The target is a LytTR family transcriptional regulator from Eubacteriales, or possibly a single domain of one. The site is a patch of beta strands and neighboring loops, where aromatic and other hydrophobic side chains lie among charged ones.

Target sequence: MKLRIEKGTEYTETEIIIHCLEVDERLNSLIAQIRMYDLTIPVKKEGRNYVLSTDSLYYFESVEEKTFAYQKAEVYECSLRLYELEERLAGTAFTRVGKACVLNTAVVEGVRPMLGGRLEALLENGERIVVSRHYVPAFKMKFGLGEREDV

The binder is a nanobody, which starts as: QVQLQESGGGLVMTGGSLRLSCAVSGRTSSINAVAWFRQAPGKEREFVSGMKWRGGIKYSADSVKDRFTISRDKTKNTVYLQMNSLKPEDTAVYYCAALDVTVANVDDWEDSMDYWGQGTQVTVSS

Here is the predicted structure of the unmutated complex.
Amino acid sequence: MKLRIEKGTEYTETEIIIHCLEVDERLNSLIAQIRMYDLTIPVKKEGRNYVLSTDSLYYFESVEEKTFAYQKAEVYECSLRLYELEERLAGTAFTRVGKACVLNTAVVEGVRPMLGGRLEALLENGERIVVSRHYVPAFKMKFGLGEREDV
Amino acid sequence: QVQLQESGGGLVMTGGSLRLSCAVSGRTSSINAVAWFRQAPGKEREFVSGMKWRGGIKYSADSVKDRFTISRDKTKNTVYLQMNSLKPEDTAVYYCAALDVTVANVDDWEDSMDYWGQGTQVTVSS
């Protein structure tokens, strides 16, 4: 395997290009590791910096121009805005559920209807989150692809 | 299954201070946020200040941002609203309310509150 790295100020984004005859199992494993590198979120708590796996995150919330990342019990500050998080988490189980909330549908145990076309999502830690009417269609698409389908 | 009781209202002169209390009892482990609303006679009820249970994240309406402070005593399950530099325009019934769900847009909090207190009168005289 030959590795070439080209550096320059013209590169505004890191790009990985794999030239290969076929994608075998060894190359698949490497690609999976590369993808997991982009599945972490930098956060801060009590003056410490952390890099959290998206699998451990329940949701993000924006409050007065600050973003907070929620795990099962812990809350961290995140420097990324919700729109940046949506971009990074595209193709994952995360989806916007309100103007100020991006939820990991993989941690949703069940849902029930609420007034006004909204949904209540019950999370694995017992927390309940409102899915606003505008976001219900997209939420249902992601939740319906999970293991728990209560509709 | 959650009960809210406000206290601390009363009559105060312009420029004075009051501290409202909201005692939260019952199944407090389900509470996600507590907020204060107020309603003056003949006006719509409006959001004043609120606090997320996890992380202690605070919200305030622009009209009170520099004068009112929300806080929590975790050992007593009580939320406070410290009101300083009071004006006649602050005269209203103040209500404590609680969410047992997460609603990120604060503009939707009033319609989403699961529990409401009975209200306490605050009167600011000239």

Every structure and outcome here is computed, and none has been measured. Residues are numbered sequentially along each chain, without an antibody numbering scheme.

At the start, the nanobody's CDR2 rests Ile57 and Tyr59 against target Val63, while its Lys52 and Arg54 pair with target Glu61 and Glu127. In CDR3, Thr102 makes backbone hydrogen bonds with the target strand carrying Arg128 and Val130. Each round mutates the best design so far, called the template, and is compared with it.

Round 1 tries Y59N+A104H+N105H, and the result is expected to be a weaker binder. In the template, binder Tyr59 lies on target Val63, Ala104 fits against target Glu61, Ala100 and Cys101, and Asn105 grazes target Lys99. The variant cannot be placed reliably. Histidine may crowd the alanine's space, but any of the three mutations could be responsible.

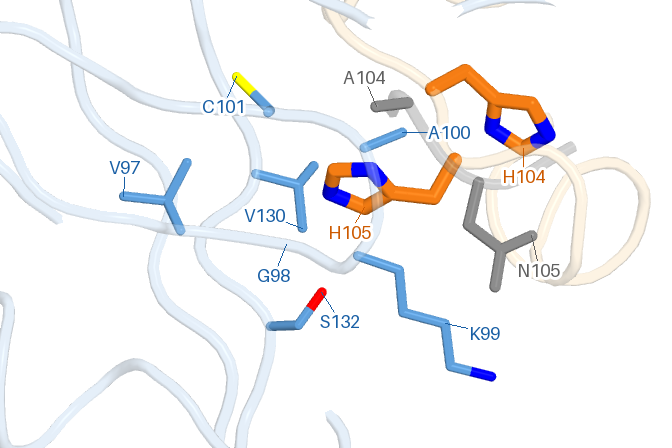
A104H and N105H near target Lys99, Ala100 and Cys101, with old side chains in gray, new ones in orange and target residues in blue. Dashes in these pictures mark polar contacts in a single prediction; a bond that most other predictions lack is treated as absent in the text.

With V101D+N105Q, round 2 is less likely to bind, by the model. Binder Val101 normally sits against target Glu120, Arg128 and Val130, whereas Asn105 is marginal. No dependable pose emerges, though trading a hydrophobic contact for a negative charge beside Glu120 is a plausible cost.

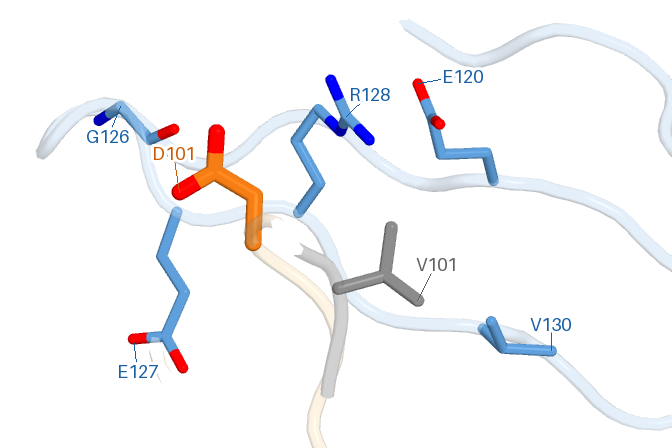
V101D laid onto the earlier design's pose, beside target Glu120, Arg128 and Val130.

Round 3 combines I57L+T102Q+V103P and is expected to be a much weaker binder. The mutations replace binder Ile57 on target Val63 and Phe68, Thr102 along the target strand, and Val103 on target Val130, leaving no trustworthy pose. Proline restricts the backbone and might distort the strand pairing next door, but its effect is not isolated.

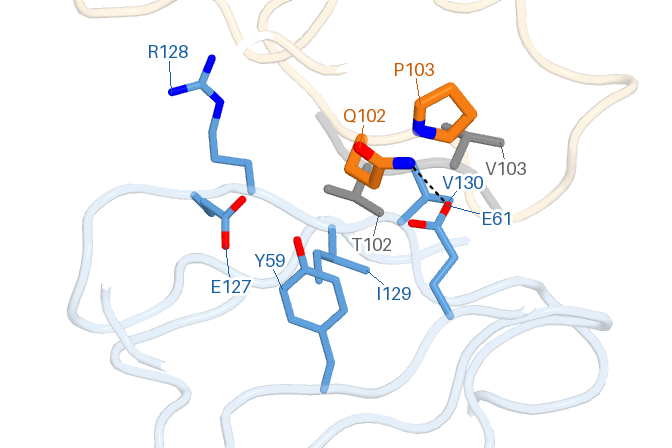
T102Q and V103P alongside target Glu127, Arg128, Ile129 and Val130.

T102I, in round 4, leaves predicted binding about the same. Threonine's hydrogen bond to target Glu127 goes, while isoleucine keeps both backbone bonds and spreads over target Tyr59, Glu127, Arg128 and Ile129. The added packing may simply offset the lost polar contact. The template stays as it is.

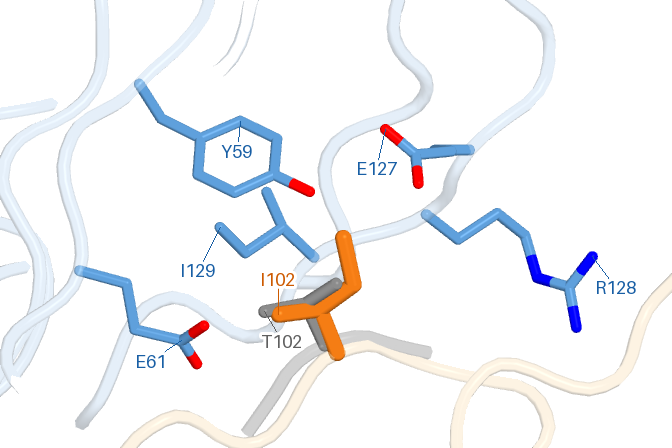
T102I among target Tyr59, Glu127, Arg128 and Ile129.

Round 5 makes D114Y, which the model finds about as likely to bind as the template. Neither aspartate nor tyrosine holds a steady target contact from this CDR3 position, which probably explains why such a different side chain matters so little. It is not kept.

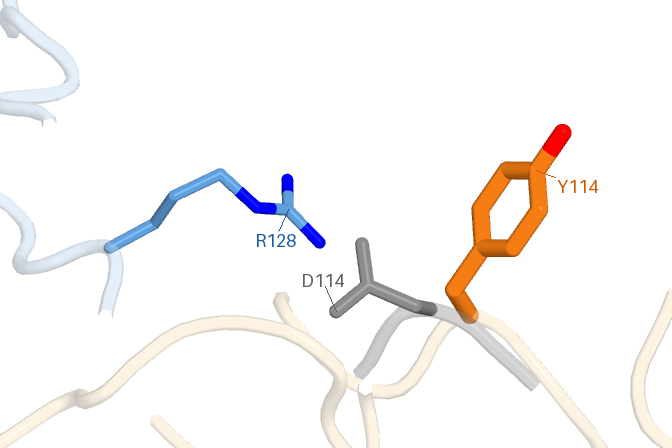
D114Y, shown with target Arg128.

K58Y follows in round 6, with no real change in expected binding. This CDR2 lysine only brushes target Val63, and tyrosine does little more, skimming Val63 and Glu64. The position seems peripheral, and the starting design remains the template.

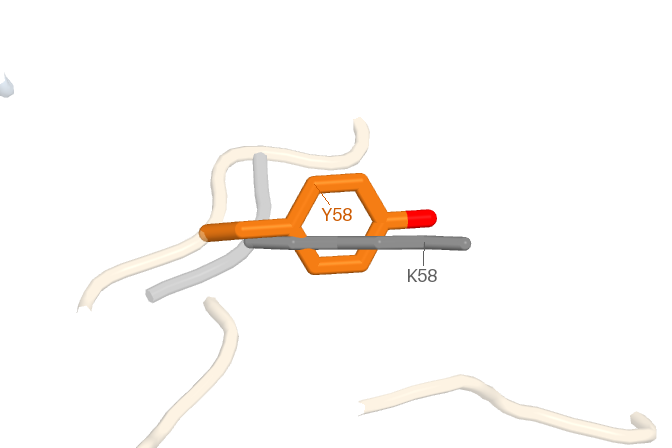
K58Y, with no target residue close enough to be drawn.

Round 7 tests K52L, and a much weaker binder is expected. Binder Lys52 forms a salt bridge with target Glu61, and without the lysine the model finds no convincing pose. Leucine is shorter and uncharged, so it probably leaves that carboxylate short of a partner within the interface. As a lone mutation, it points directly at the importance of position 52.

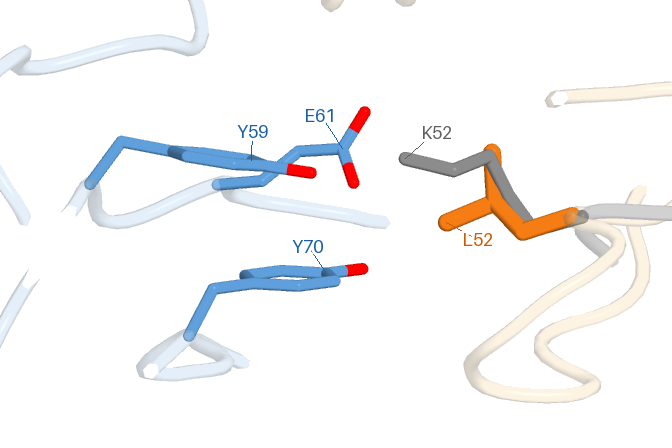
K52L laid onto the earlier design's pose, near target Tyr59, Glu61 and Tyr70.

In round 8, R54K makes the nanobody more likely to bind, by the model. Like arginine, lysine pairs with target Glu127, lies against Tyr70 and hydrogen bonds to the backbone of Gln71 and Lys72. It gives up the bond to target Ala73 and instead packs against Ala73 and Val75, so its smaller tip may fit this loop better.

Elsewhere, binder Ser60 gains a backbone hydrogen bond to target Glu64, while CDR3 loses contacts with target Glu127 and Val130. R54K enters the template.

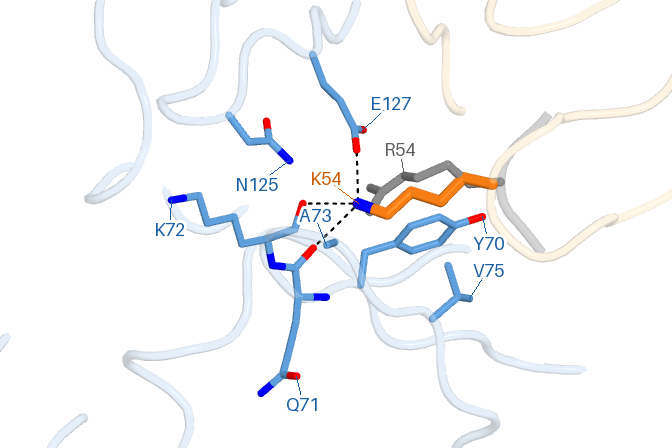
R54K beside target Tyr70, Gln71, Lys72, Ala73, Val75 and Glu127.

Round 9 brings D100N+S112L, and this design is expected to be a stronger binder. In the current template, binder Asp100 hardly reaches target Arg128, and Ser112 only skims target Arg118 and Val130. Asn100 has no steady contact, but Leu112 settles against target Met114. That hydrophobic pairing could explain the gain, although neither mutation is tested alone. Both are carried forward.

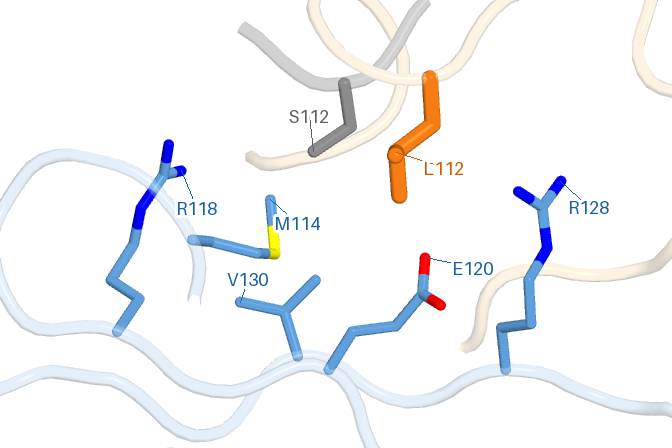
S112L near target Met114, Arg118 and Val130.

G55N+Y59L+A104G, in round 10, is less likely to bind, by the model. Binder Asn55 reaches target Phe68 and hydrogen bonds to Tyr70, where glycine only grazed Val75. Binder Leu59 lies on target Val63 and Glu64 but lacks tyrosine's hydrogen bond to Glu61, and position 104 touches little before or after.

The pose also shifts, and binder Lys52 and Lys54 lose hydrogen bonds to target Tyr70 and Lys72, respectively. The new contacts apparently fail to make up for the disturbed ones, and the template is unchanged.

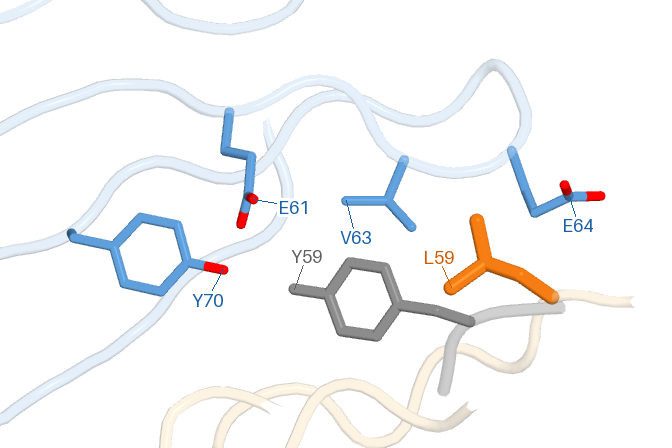
Binder mutation Y59L next to target Glu61, Val63 and Glu64.

Round 11 takes A104G by itself, and the expectation is a stronger binder. Alanine makes only glancing contacts in this template, whereas glycine forms a backbone hydrogen bond with the backbone of target Arg128. Binder Val103 now packs against Arg128, and Asn105 bonds to the backbone of target Val130. Glycine's flexibility may let CDR3 settle along the strand. It is kept, and the previous setback now seems to involve G55N, Y59L or both.

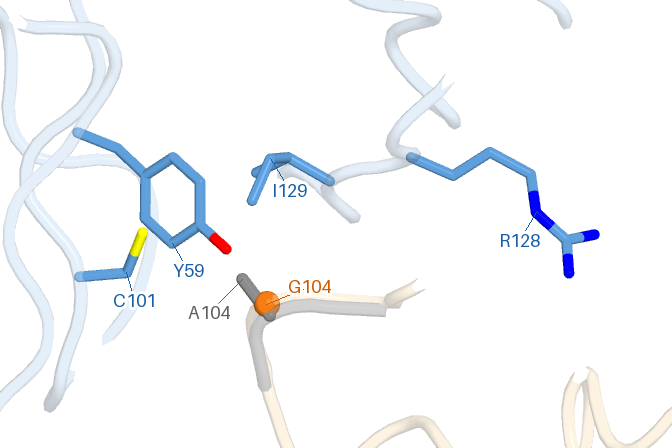
A104G among target Tyr59, Cys101, Arg128 and Ile129.

Round 12 pairs I57S+G104I, which is far less likely to bind, by the model. No reliable pose is found. Serine would give up much of binder Ile57's hydrophobic contact with target Val63 and Phe68, while a bulky Ile104 might obstruct the backbone's approach to target Arg128. Either or both could account for the drop.

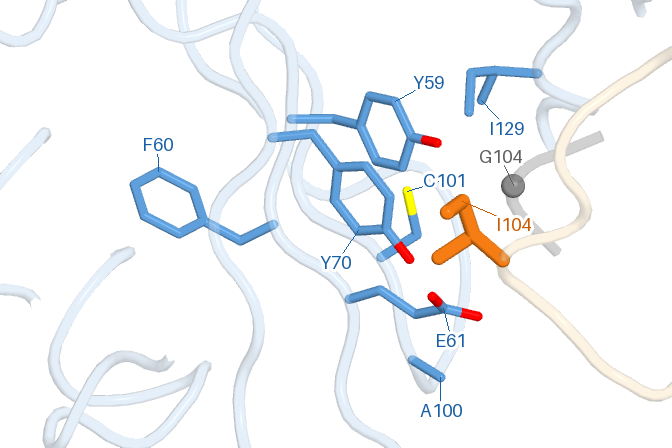
G104I laid onto the earlier design's pose, near target Tyr59, Glu61, Cys101 and Ile129.

N105D, in round 13, is expected to give a weaker binder. Asparagine's hydrogen bond to the backbone of target Val130 disappears, and aspartate rests against target Lys99 instead. Binder Val103 and Gly104 also lose their hold on target Arg128. The amide appears to support this arrangement of CDR3, so Asn105 stays.

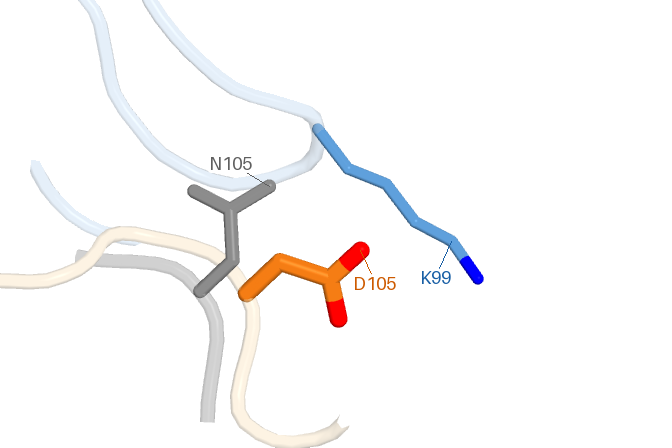
N105D and target Lys99, with the old binder laid onto the new pose.

Round 14 introduces K52R+T102I+G104T, and the model rates it more likely to bind. Binder Arg52 preserves lysine's salt bridge to target Glu61 and hydrogen bond to Tyr70, and its broader head adds a bond to target Tyr59 and packing against Tyr70. Binder Ile102 extends threonine's contact with target Glu127 across Tyr59, Arg128 and Ile129, and its backbone pairs with Val130 as well as Arg128.

Binder Thr104 exchanges glycine's backbone bond for packing against target Glu61 and Cys101, and Asn105 lets go of target Val130. T102I was neutral on an earlier template, but the credit here cannot be divided. All three mutations are kept.

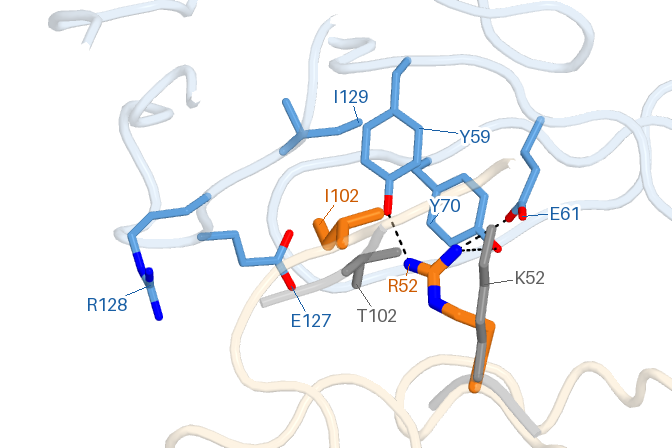
T102I and K52R near target Tyr59, Glu61, Tyr70 and Ile129, with the old binder laid onto the new pose.

With Y59R, round 15 yields what is expected to be a stronger binder. The binder's tyrosine hydrogen bonds to target Glu61 and lies on Val63. Arginine turns that bond into a salt bridge and packs along both Val63 and Glu64. A long, positive side chain seems well matched to this acidic patch, and it joins the template.

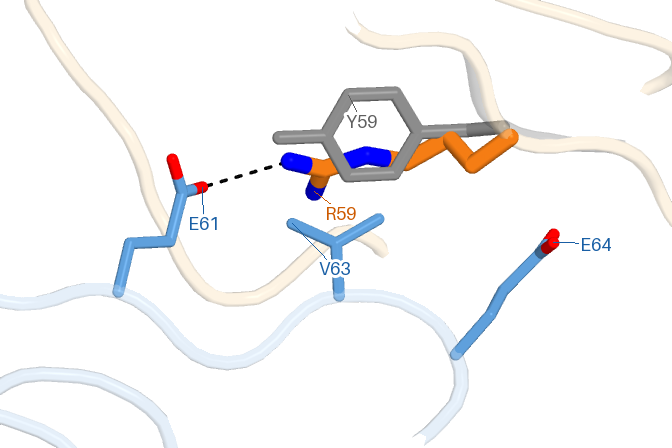
Binder mutation Y59R beside target Glu61, Val63 and Glu64.

Round 16 returns to N105D, and predicted binding is about unchanged. Asparagine now only grazes target Lys99, while aspartate forms a salt bridge with it. Unlike in round 13, there is no bond to target Val130 to lose, which may be why the mutation is tolerated. The contacts do not explain why the new bridge brings no gain, and Asn105 is retained.

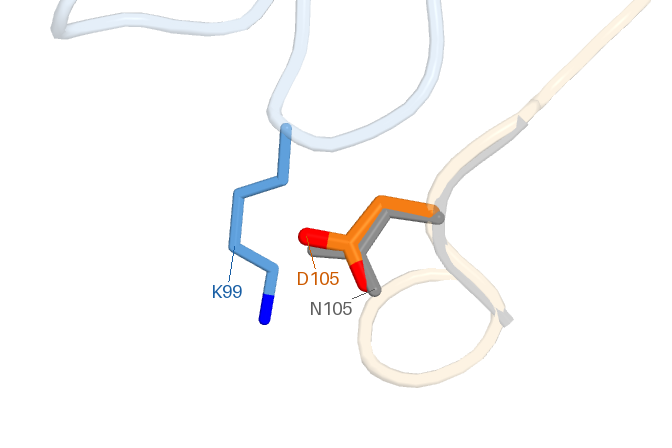
N105D beside target Lys99.

The best design overall is the one from round 15, which is expected to be a much stronger binder than the start and has a confidently predicted interface. Relative to the starting sequence, it carries K52R+R54K+Y59R+D100N+T102I+A104T+S112L.

Final sequence: QVQLQESGGGLVMTGGSLRLSCAVSGRTSSINAVAWFRQAPGKEREFVSGMRWKGGIKRSADSVKDRFTISRDKTKNTVYLQMNSLKPEDTAVYYCAALNVIVTNVDDWEDLMDYWGQGTQVTVSS

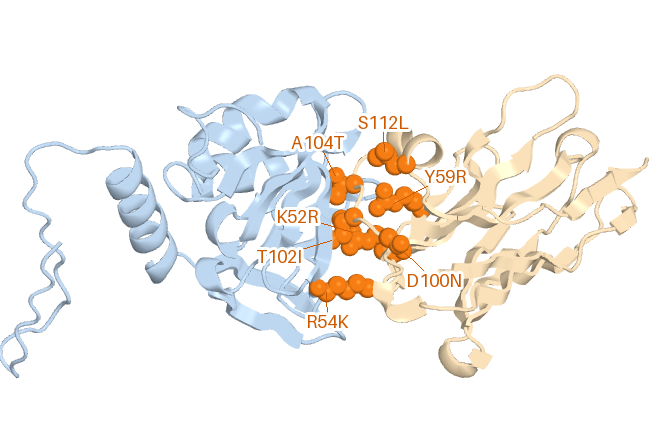
The whole final complex, with the target in pale blue, the binder in pale orange and side chains that differ from the start as orange spheres.

Against this target, the predictions favor a CDR2 with long, positive side chains: arginines at binder positions 52 and 59 around target Glu61, and lysine at 54 reaching target Glu127 and the nearby loop backbone. Between them, binder Ile57 supplies a hydrophobic cover for target Val63 and Phe68.

In CDR3, they favor a backbone that pairs with the target strand at Arg128 and Val130, supported by hydrophobic side chains at binder positions 101, 102 and 112, although threonine also serves at 102. Position 104 appears to suit a compact residue such as glycine or threonine. Binder Lys65, Asp107 and Asp108 add salt bridges to target Glu64, Lys99 and Arg118, respectively, though no round tests them.

The clearest thing to avoid, by the model, is replacing the positive charge at binder position 52 with a hydrophobic residue like leucine. Serine at 57, aspartate at 101, proline at 103 and bulky residues at 104 are also suspect, but appear only in combination with other mutations. Aspartate at 105 brings no predicted benefit, and is costly when the asparagine there is bonded to the target's backbone.